Interviewer: The target is a glyoxalase from Pseudonocardiaceae, possibly a single domain of it: MTAEPAPTVWPALRYTDAPAALRFLVDVIGFREALVVPDDGGDIVHAELRWPEGGAVMLGSLRHTEGVHDEASPGTGVVYVVTDRVDDLYATVRSAGVEVTRELEDTDYGSHTFSMRDAEGNQWTFGTYRGAA

The starting design is a 71-residue minibinder: HIAPPGFRRWTFRVTVEEPDAELAVEQALATPRDYGYYMWDAVEVRIASIRQIGKDGDFATFNIIAFALLR

The two are predicted to dock like this:
Amino acid sequence: MTAEPAPTVWPALRYTDAPAALRFLVDVIGFREALVVPDDGGDIVHAELRWPEGGAVMLGSLRHTEGVHDEASPGTGVVYVVTDRVDDLYATVRSAGVEVTRELEDTDYGSHTFSMRDAEGNQWTFGTYRGAA
Amino acid sequence: HIAPPGFRRWTFRVTVEEPDAELAVEQALATPRDYGYYMWDAVEVRIASIRQIGKDGDFATFNIIAFALLR
């Protein structure tokens, strides 16, 4: 059985508190860390996270990109994640006190879905819709 | 681990699907050169240590220390 191709499109997120974001995305949301490059002070230069059902994101501290591109604002990301575990994740998000921005619902196009906002304001939507065949 | 003169020390935490240390090193060295400020423009990289620090199902996590000679 062949594994899915390596991800070729990577949302890239900047955080003012990247260690906290990493812990949240891994421990609460369920991303698997693939690569973490810390600095000497425990901040994050670069991290790559894999979604267990396929796909990936990368993140890093705004501290390590400061001055490179002043137009990059933390908290403006919008990411859609496909998952079959929507109910379990919704319950986890609710119990962890994460801001739910769209309650769990079934859409008319056949998605079971909800949306949340991470601590720095990025929007994350989790749903069963896998895109057009 | 103390870097030789002219080298900077880097640490990577890499998770791979098999307990394959060579794959872990390959992935660590392939990615940071295009991102991380500290690995930019390295002309030589040496692996100082590779240590498996965890396993979760089919995944093994390695801590890798490398030295990078910067231009």

Where does it sit?

Designer: Mainly along the target strand from R32 to P38, with L22, V45 and H46 nearby. The binder's first strand pairs with that strand through backbone hydrogen bonds, and its helix lies alongside. Every structure and outcome here is computed, not measured. Each mutant is compared with the reference, meaning the best design so far.

Interviewer: How does the binder replacement Y38H affect affinity?

Designer: It has no discernible predicted effect. The tyrosine, on the binder's helix, rests against target H64, while histidine finds no lasting partner. That contact appears dispensable, and the starting design remains the reference.

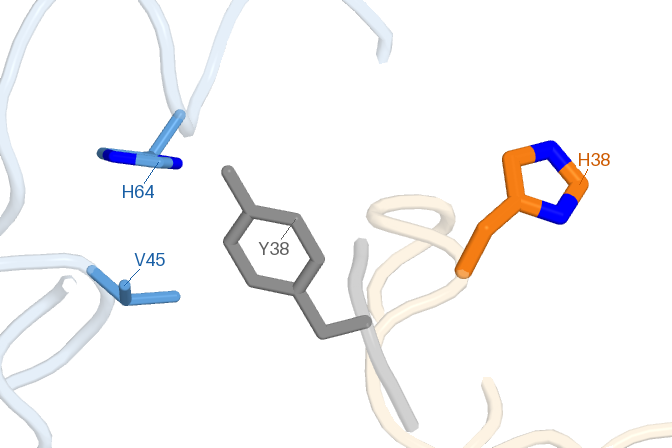
Y38H near target V45 and H64, with the old side chain gray, the new one orange and target residues blue. Dashes in these pictures mark polar contacts in a single prediction; the discussion ignores those that don't recur across predictions.

Interviewer: Should I expect F12M with T15V to boost binding?

Designer: No, expect a decline. On the binder's first strand, F12 covers target L35 and V37, but methionine reaches only V37. Valine at 15 keeps the backbone bond to target A34, yet lacks the hydroxyl that bonds to the backbone of target E33. Either loss could outweigh the packing gained elsewhere, and neither replacement is kept.

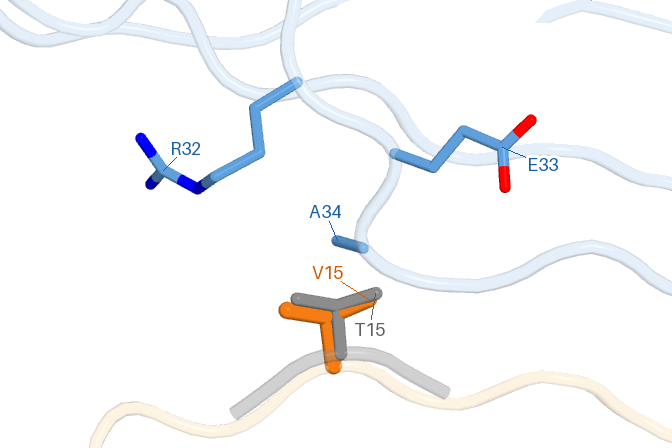
T15V beside target R32, E33 and A34.

Interviewer: Is the interaction likely to be reinforced by A21P, Q27R and D41N?

Designer: Yes, it is predicted to be reinforced, and this mutant becomes the reference. Binder positions 21 and 27 are in the helix and 41 is in a loop, none in steady contact with the target before or after. Binder T15 gains packing against target A34, but the contacts don't show which replacement matters.

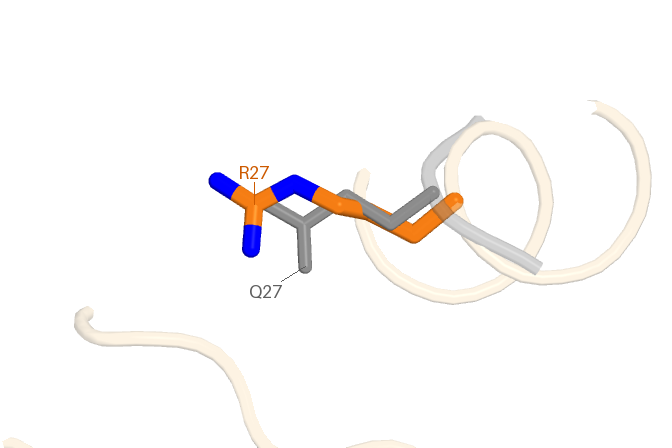
Q27R, with no target residue near enough to draw.

Interviewer: Would T15M with Y35S hurt how this binder sticks?

Designer: Yes, it's predicted to hurt badly, so both are dropped. The mutant can't be placed reliably on the target. In the reference, binder T15 bonds to target E33 and A34, while Y35 on the helix lies against target H46, T65 and V68. Removing a hydroxyl from one and a ring from the other may loosen both areas at once.

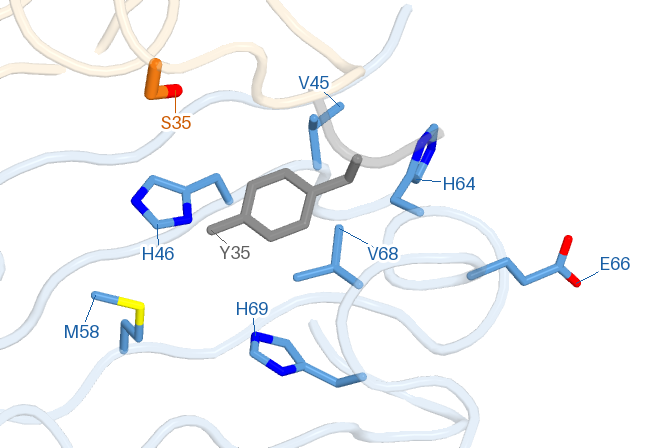
Y35S laid onto the earlier design's pose, near target residues including H46, M58 and V68.

Interviewer: What's your verdict on I2T: a help, a hindrance or neither?

Designer: A predicted hindrance, so the reference stands. Neither side chain at this binder loop position holds the target, but the pose shifts. Binder E17 gains a salt bridge to target R32 while binder F59 loses its packing there, among other exchanges. Why the loop has this effect is unclear.

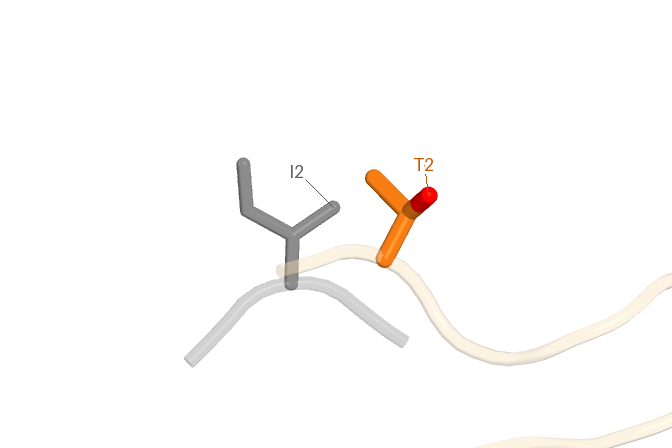
I2T, with no target residue within drawing range.

Interviewer: Does G36L retain, exceed or fall short of the reference's binding?

Designer: It far exceeds it in the prediction, and is carried forward. The glycine, in the binder's helix, only grazes target V68, and leucine has no stable target contact. The binder settles differently, however, with its Y35 leaving target V68 and meeting V37. Leucine favors a helix more than glycine does, so it may work by steadying the helix.

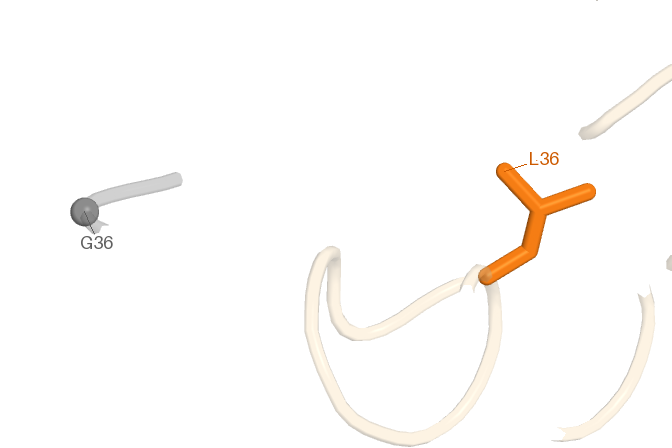
G36L, with the old binder laid onto the new pose and no target residue close enough to show.

Interviewer: Evaluate the effect of V14I with Y35I.

Designer: Predicted affinity decreases sharply, and the pair is discarded. Isoleucine at strand position 14 meets target L35 more fully than valine does. At helix position 35, isoleucine also meets target L35, giving up tyrosine's contacts with target V37 and H46. Binder W40 picks up target V45 and H46, but that may be a poor substitute for the tyrosine.

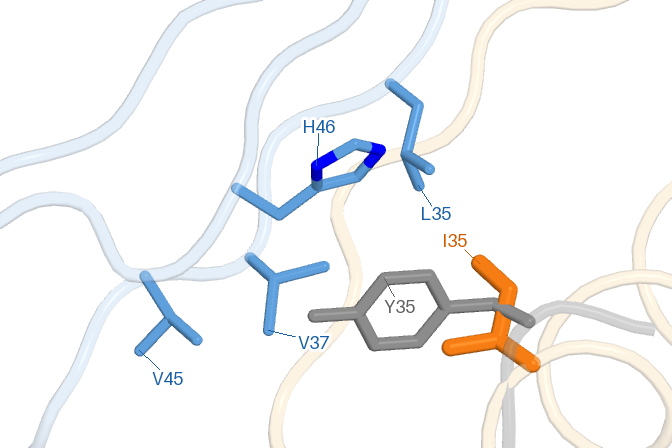
Y35I among target L35, V37, V45 and H46.

Interviewer: Should I expect a boost from R13F, T31F and Y35S?

Designer: No, expect a steep decline, so none is kept. Strand position 13 retains its backbone bond to target V36 but loses its salt bridge to target E33. On the helix, position 31 moves from target L35 to H46, and serine at 35 holds nothing. The pose also shifts, bringing binder R27 near the similarly positive target R50. Any of these could contribute.

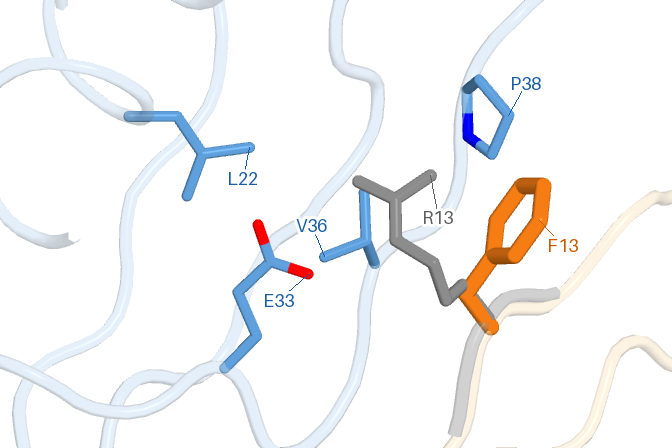
R13F with target L22, E33, V36 and P38.

Interviewer: Is L23R likely to reinforce the interaction?

Designer: No, the prediction leaves it about as it is, and the reference stays. Neither leucine nor arginine at this binder helix position engages the target, which may be why the added charge is tolerated.

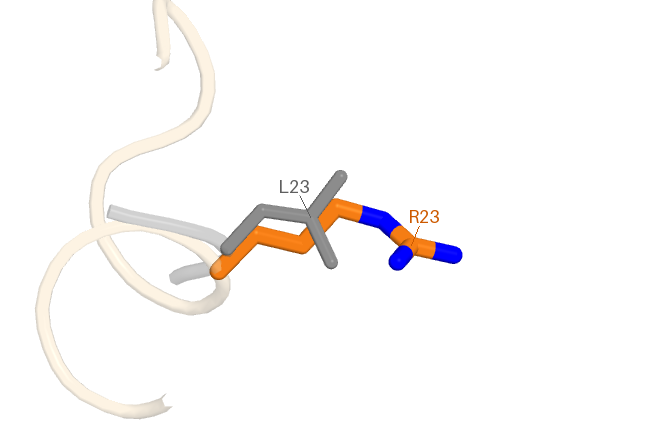
L23R, with no target residue near enough to appear.

Interviewer: Would F12Y with R13Y hurt binding?

Designer: Yes, it's predicted to hurt severely, and both are set aside. No dependable pose emerges. Tyrosine at binder position 12 would bring a polar hydroxyl toward the hydrophobic target L35 and V37, and at 13 it couldn't form the salt bridge to target E33. Both explanations are inferred from the reference's contacts.

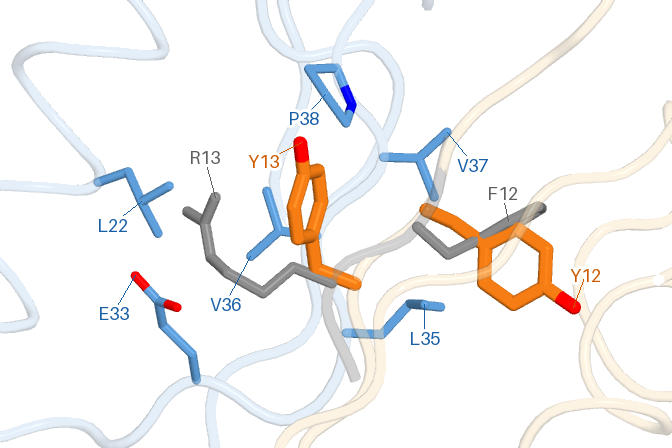
R13Y and F12Y with target residues including E33, L35, V36 and V37.

Interviewer: And your verdict on Y38H in the present reference?

Designer: Neither help nor hindrance, by the prediction, so it isn't adopted. In this pose, neither tyrosine nor histidine at that helix position keeps in touch with the target, so there seems little to lose.

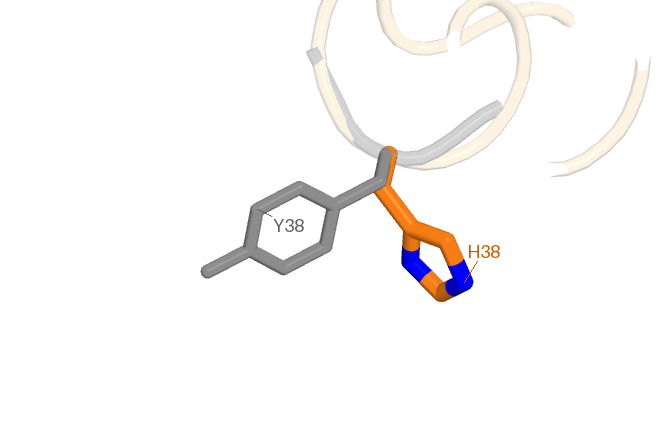
Y38H, with no target residue close enough to draw.

Interviewer: How does a mutant with R13L, T31E and F59L compare with the reference?

Designer: Its predicted binding falls far short, and it is dropped. Binder L13 still lies against target V36 but can't pair with the charge on target E33. Binder E31 trades threonine's packing on target L35 for a position near target E48, where the negative charges probably repel. On the binder's third strand, leucine at 59 preserves contact with target R32.

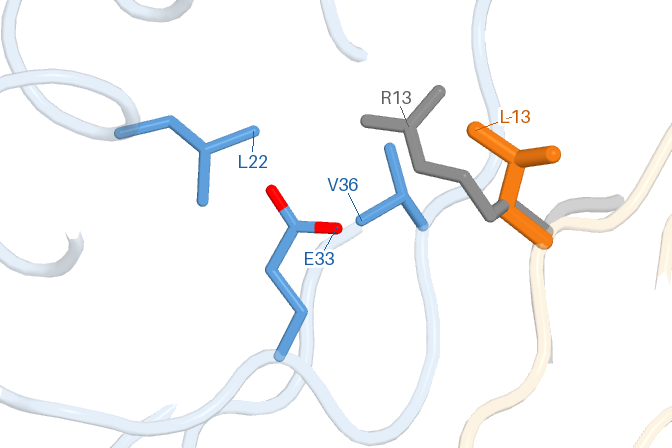
R13L beside target L22, E33 and V36.

Interviewer: What do W10V, R13E and T15S do to affinity?

Designer: Computed affinity decreases greatly, so the reference holds. All three lie on the binder's first strand. Valine scarcely reaches target V37, where tryptophan rests, and glutamate turns the salt bridge with target E33 into a meeting of like charges. Serine keeps the backbone bond to target A34. The charge reversal is a plausible cause, though it isn't isolated.

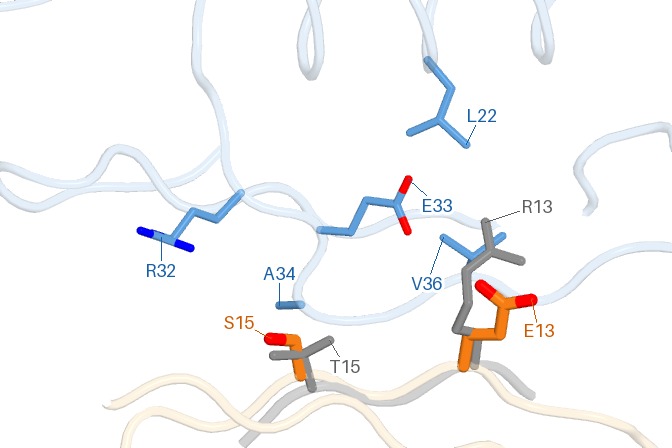
R13E and T15S with target L22, R32, E33, A34 and V36.

Interviewer: Should I expect F12M, R13K and V14I to boost binding?

Designer: No, expect a decline, and none carries forward. Lysine preserves the salt bridge to target E33 but also sits near the positive target R23. Methionine touches target L35 without covering V37, and isoleucine adds packing on that same leucine. A positive charge at binder position 13 apparently isn't sufficient in this combination.

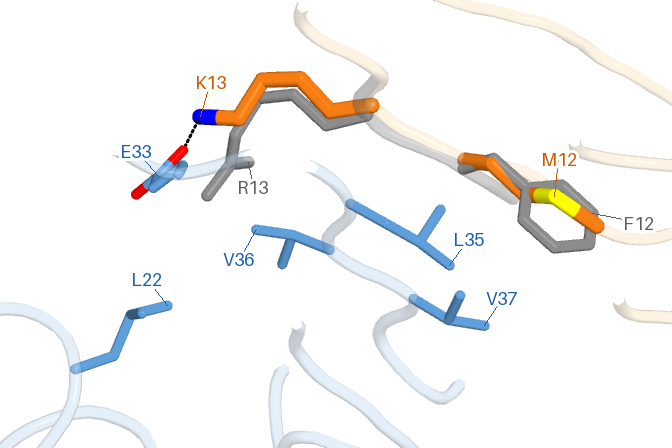
R13K and F12M with target L22, E33, L35, V36 and V37.

Interviewer: Is the interaction likely to be strengthened by E22R?

Designer: No, it's predicted to be heavily undermined, so glutamate stays. Neither residue at this binder helix position has a lasting target contact. Further along, binder Y35 leaves target V37 for M58 and H69. The charge reversal may alter how the helix sits, but direct contacts don't explain it.

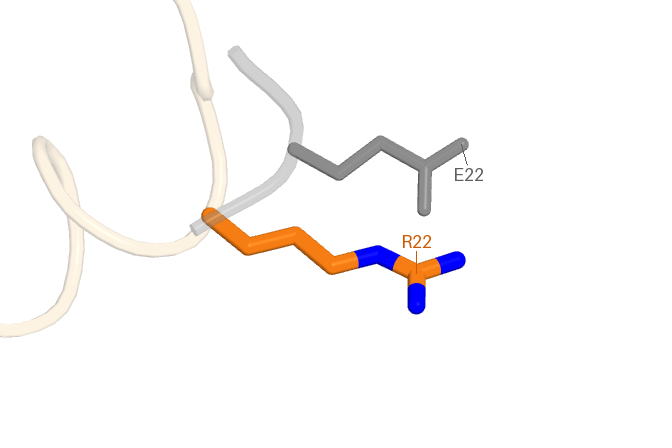
E22R, with the old binder laid onto the new pose and no target residue in drawing range.

Interviewer: Would W10F hurt how the binder sticks?

Designer: No, no real effect is predicted, and the reference is unchanged. The smaller ring on the binder's first strand loses tryptophan's contact with target V37. Perhaps that costs little because binder F12 and Y35 also cover that valine.

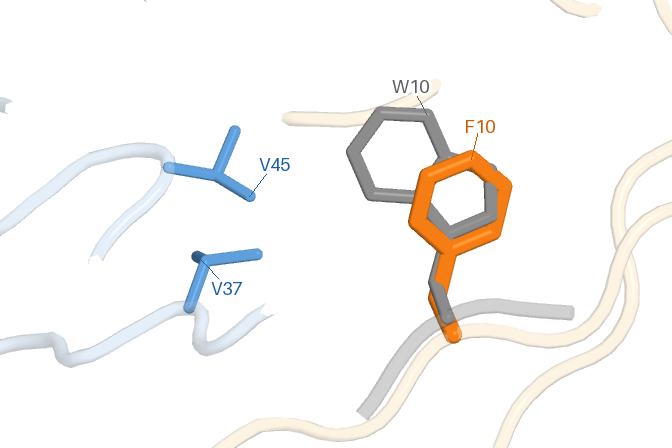
W10F near target V37 and V45.

Interviewer: Are T11L and F59Q together a help, a hindrance or neither?

Designer: Neither, really, in the prediction, so they aren't retained. Binder position 11 still rests on target P38, and 59 on target R32, although binder F12 slips off target L35. Both replaced strand positions seem to accept quite different chemistry.

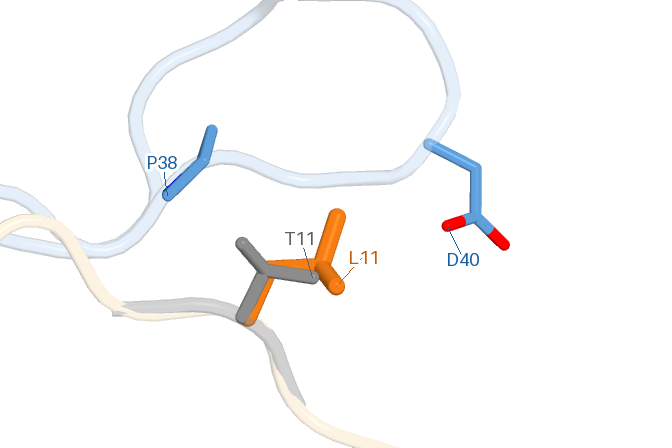
T11L beside target P38 and D40.

Interviewer: Does R13N with T15A retain, exceed or fall short of the reference's binding?

Designer: It is predicted to fall far short, and is discarded. Both backbone bonds, to target V36 and A34, survive. But the short, neutral asparagine loses arginine's salt bridge to target E33 and its packing on V36. Alanine may contribute too; either way, strand pairing alone seems insufficient.

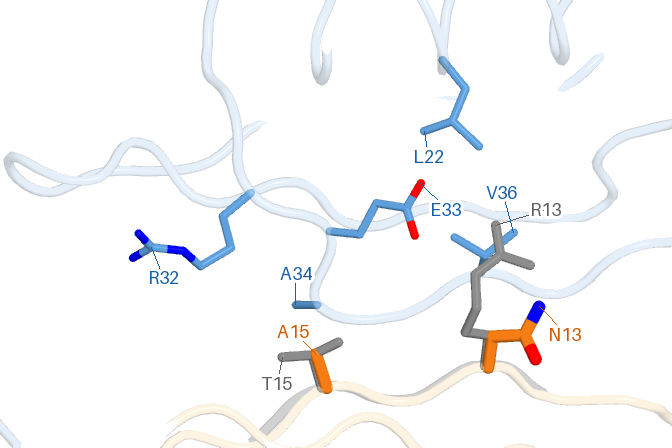
R13N and T15A with target L22, R32, E33, A34 and V36.

Interviewer: Evaluate the effect of I2T with P32V.

Designer: Predicted affinity increases, making this the new reference. Neither binder position steadily contacts the target before or after. Elsewhere, binder Y35 gains target L35 and binder D56 forms a salt bridge with target R32, while binder T11 leaves target P38. Removing a proline may relieve the helix, and I2T alone fares worse in an earlier reference, but no mutant isolates P32V.

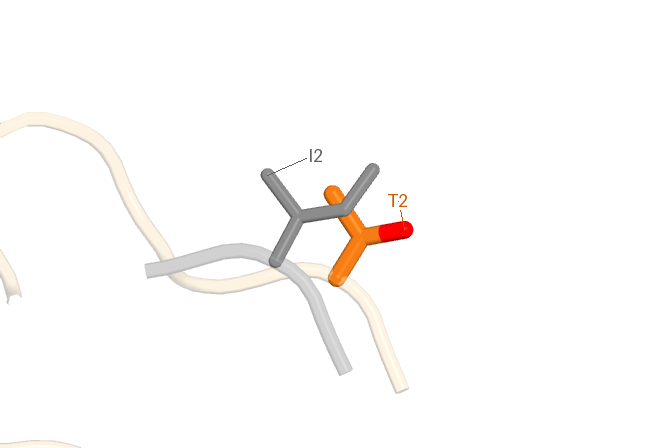
I2T, with no target residue close enough to show.

Interviewer: Which design is best overall?

Designer: The one carrying I2T, A21P, Q27R, P32V, G36L and D41N. Its predicted binding is far better than the starting design's, and its interface is modelled with confidence.

Its sequence is: HTAPPGFRRWTFRVTVEEPDPELAVERALATVRDYLYYMWNAVEVRIASIRQIGKDGDFATFNIIAFALLR

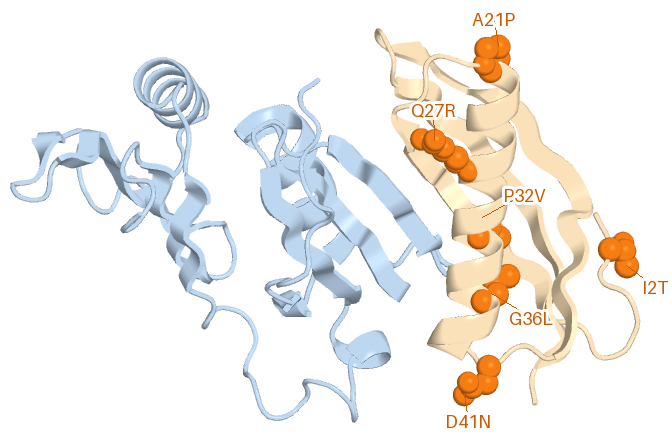
The final complex, with the target pale blue, the binder pale orange and side chains that differ from the start as orange spheres.

Interviewer: What does this target want from a binder?

Designer: The predictions favor a binder strand whose positions 13 and 15 pair with the backbone of target V36 and A34. They favor arginine at 13 to reach target E33, threonine at 15 to bond with that glutamate's backbone, and phenylalanine at 12 against target V37. On the helix, they favor a small, uncharged T31 against target L35, and an aromatic Y35 spanning target L35, V37 and H46. Every mutant altering these five positions fares worse, though always with several replacements at once.

Binder D56 offers target R32 a negative charge, while binder positions 10, 11, 23, 38 and 59 tolerate some variation. The predictions argue against removing the positive charge at 13, shrinking the ring at 35, placing acidic side chains near target E33 or E48, or turning binder E22 into arginine. The gains all come from replacements without steady target contacts, so the favored approach is to preserve the central contacts and vary the scaffold behind them, including glycine and proline within the helix.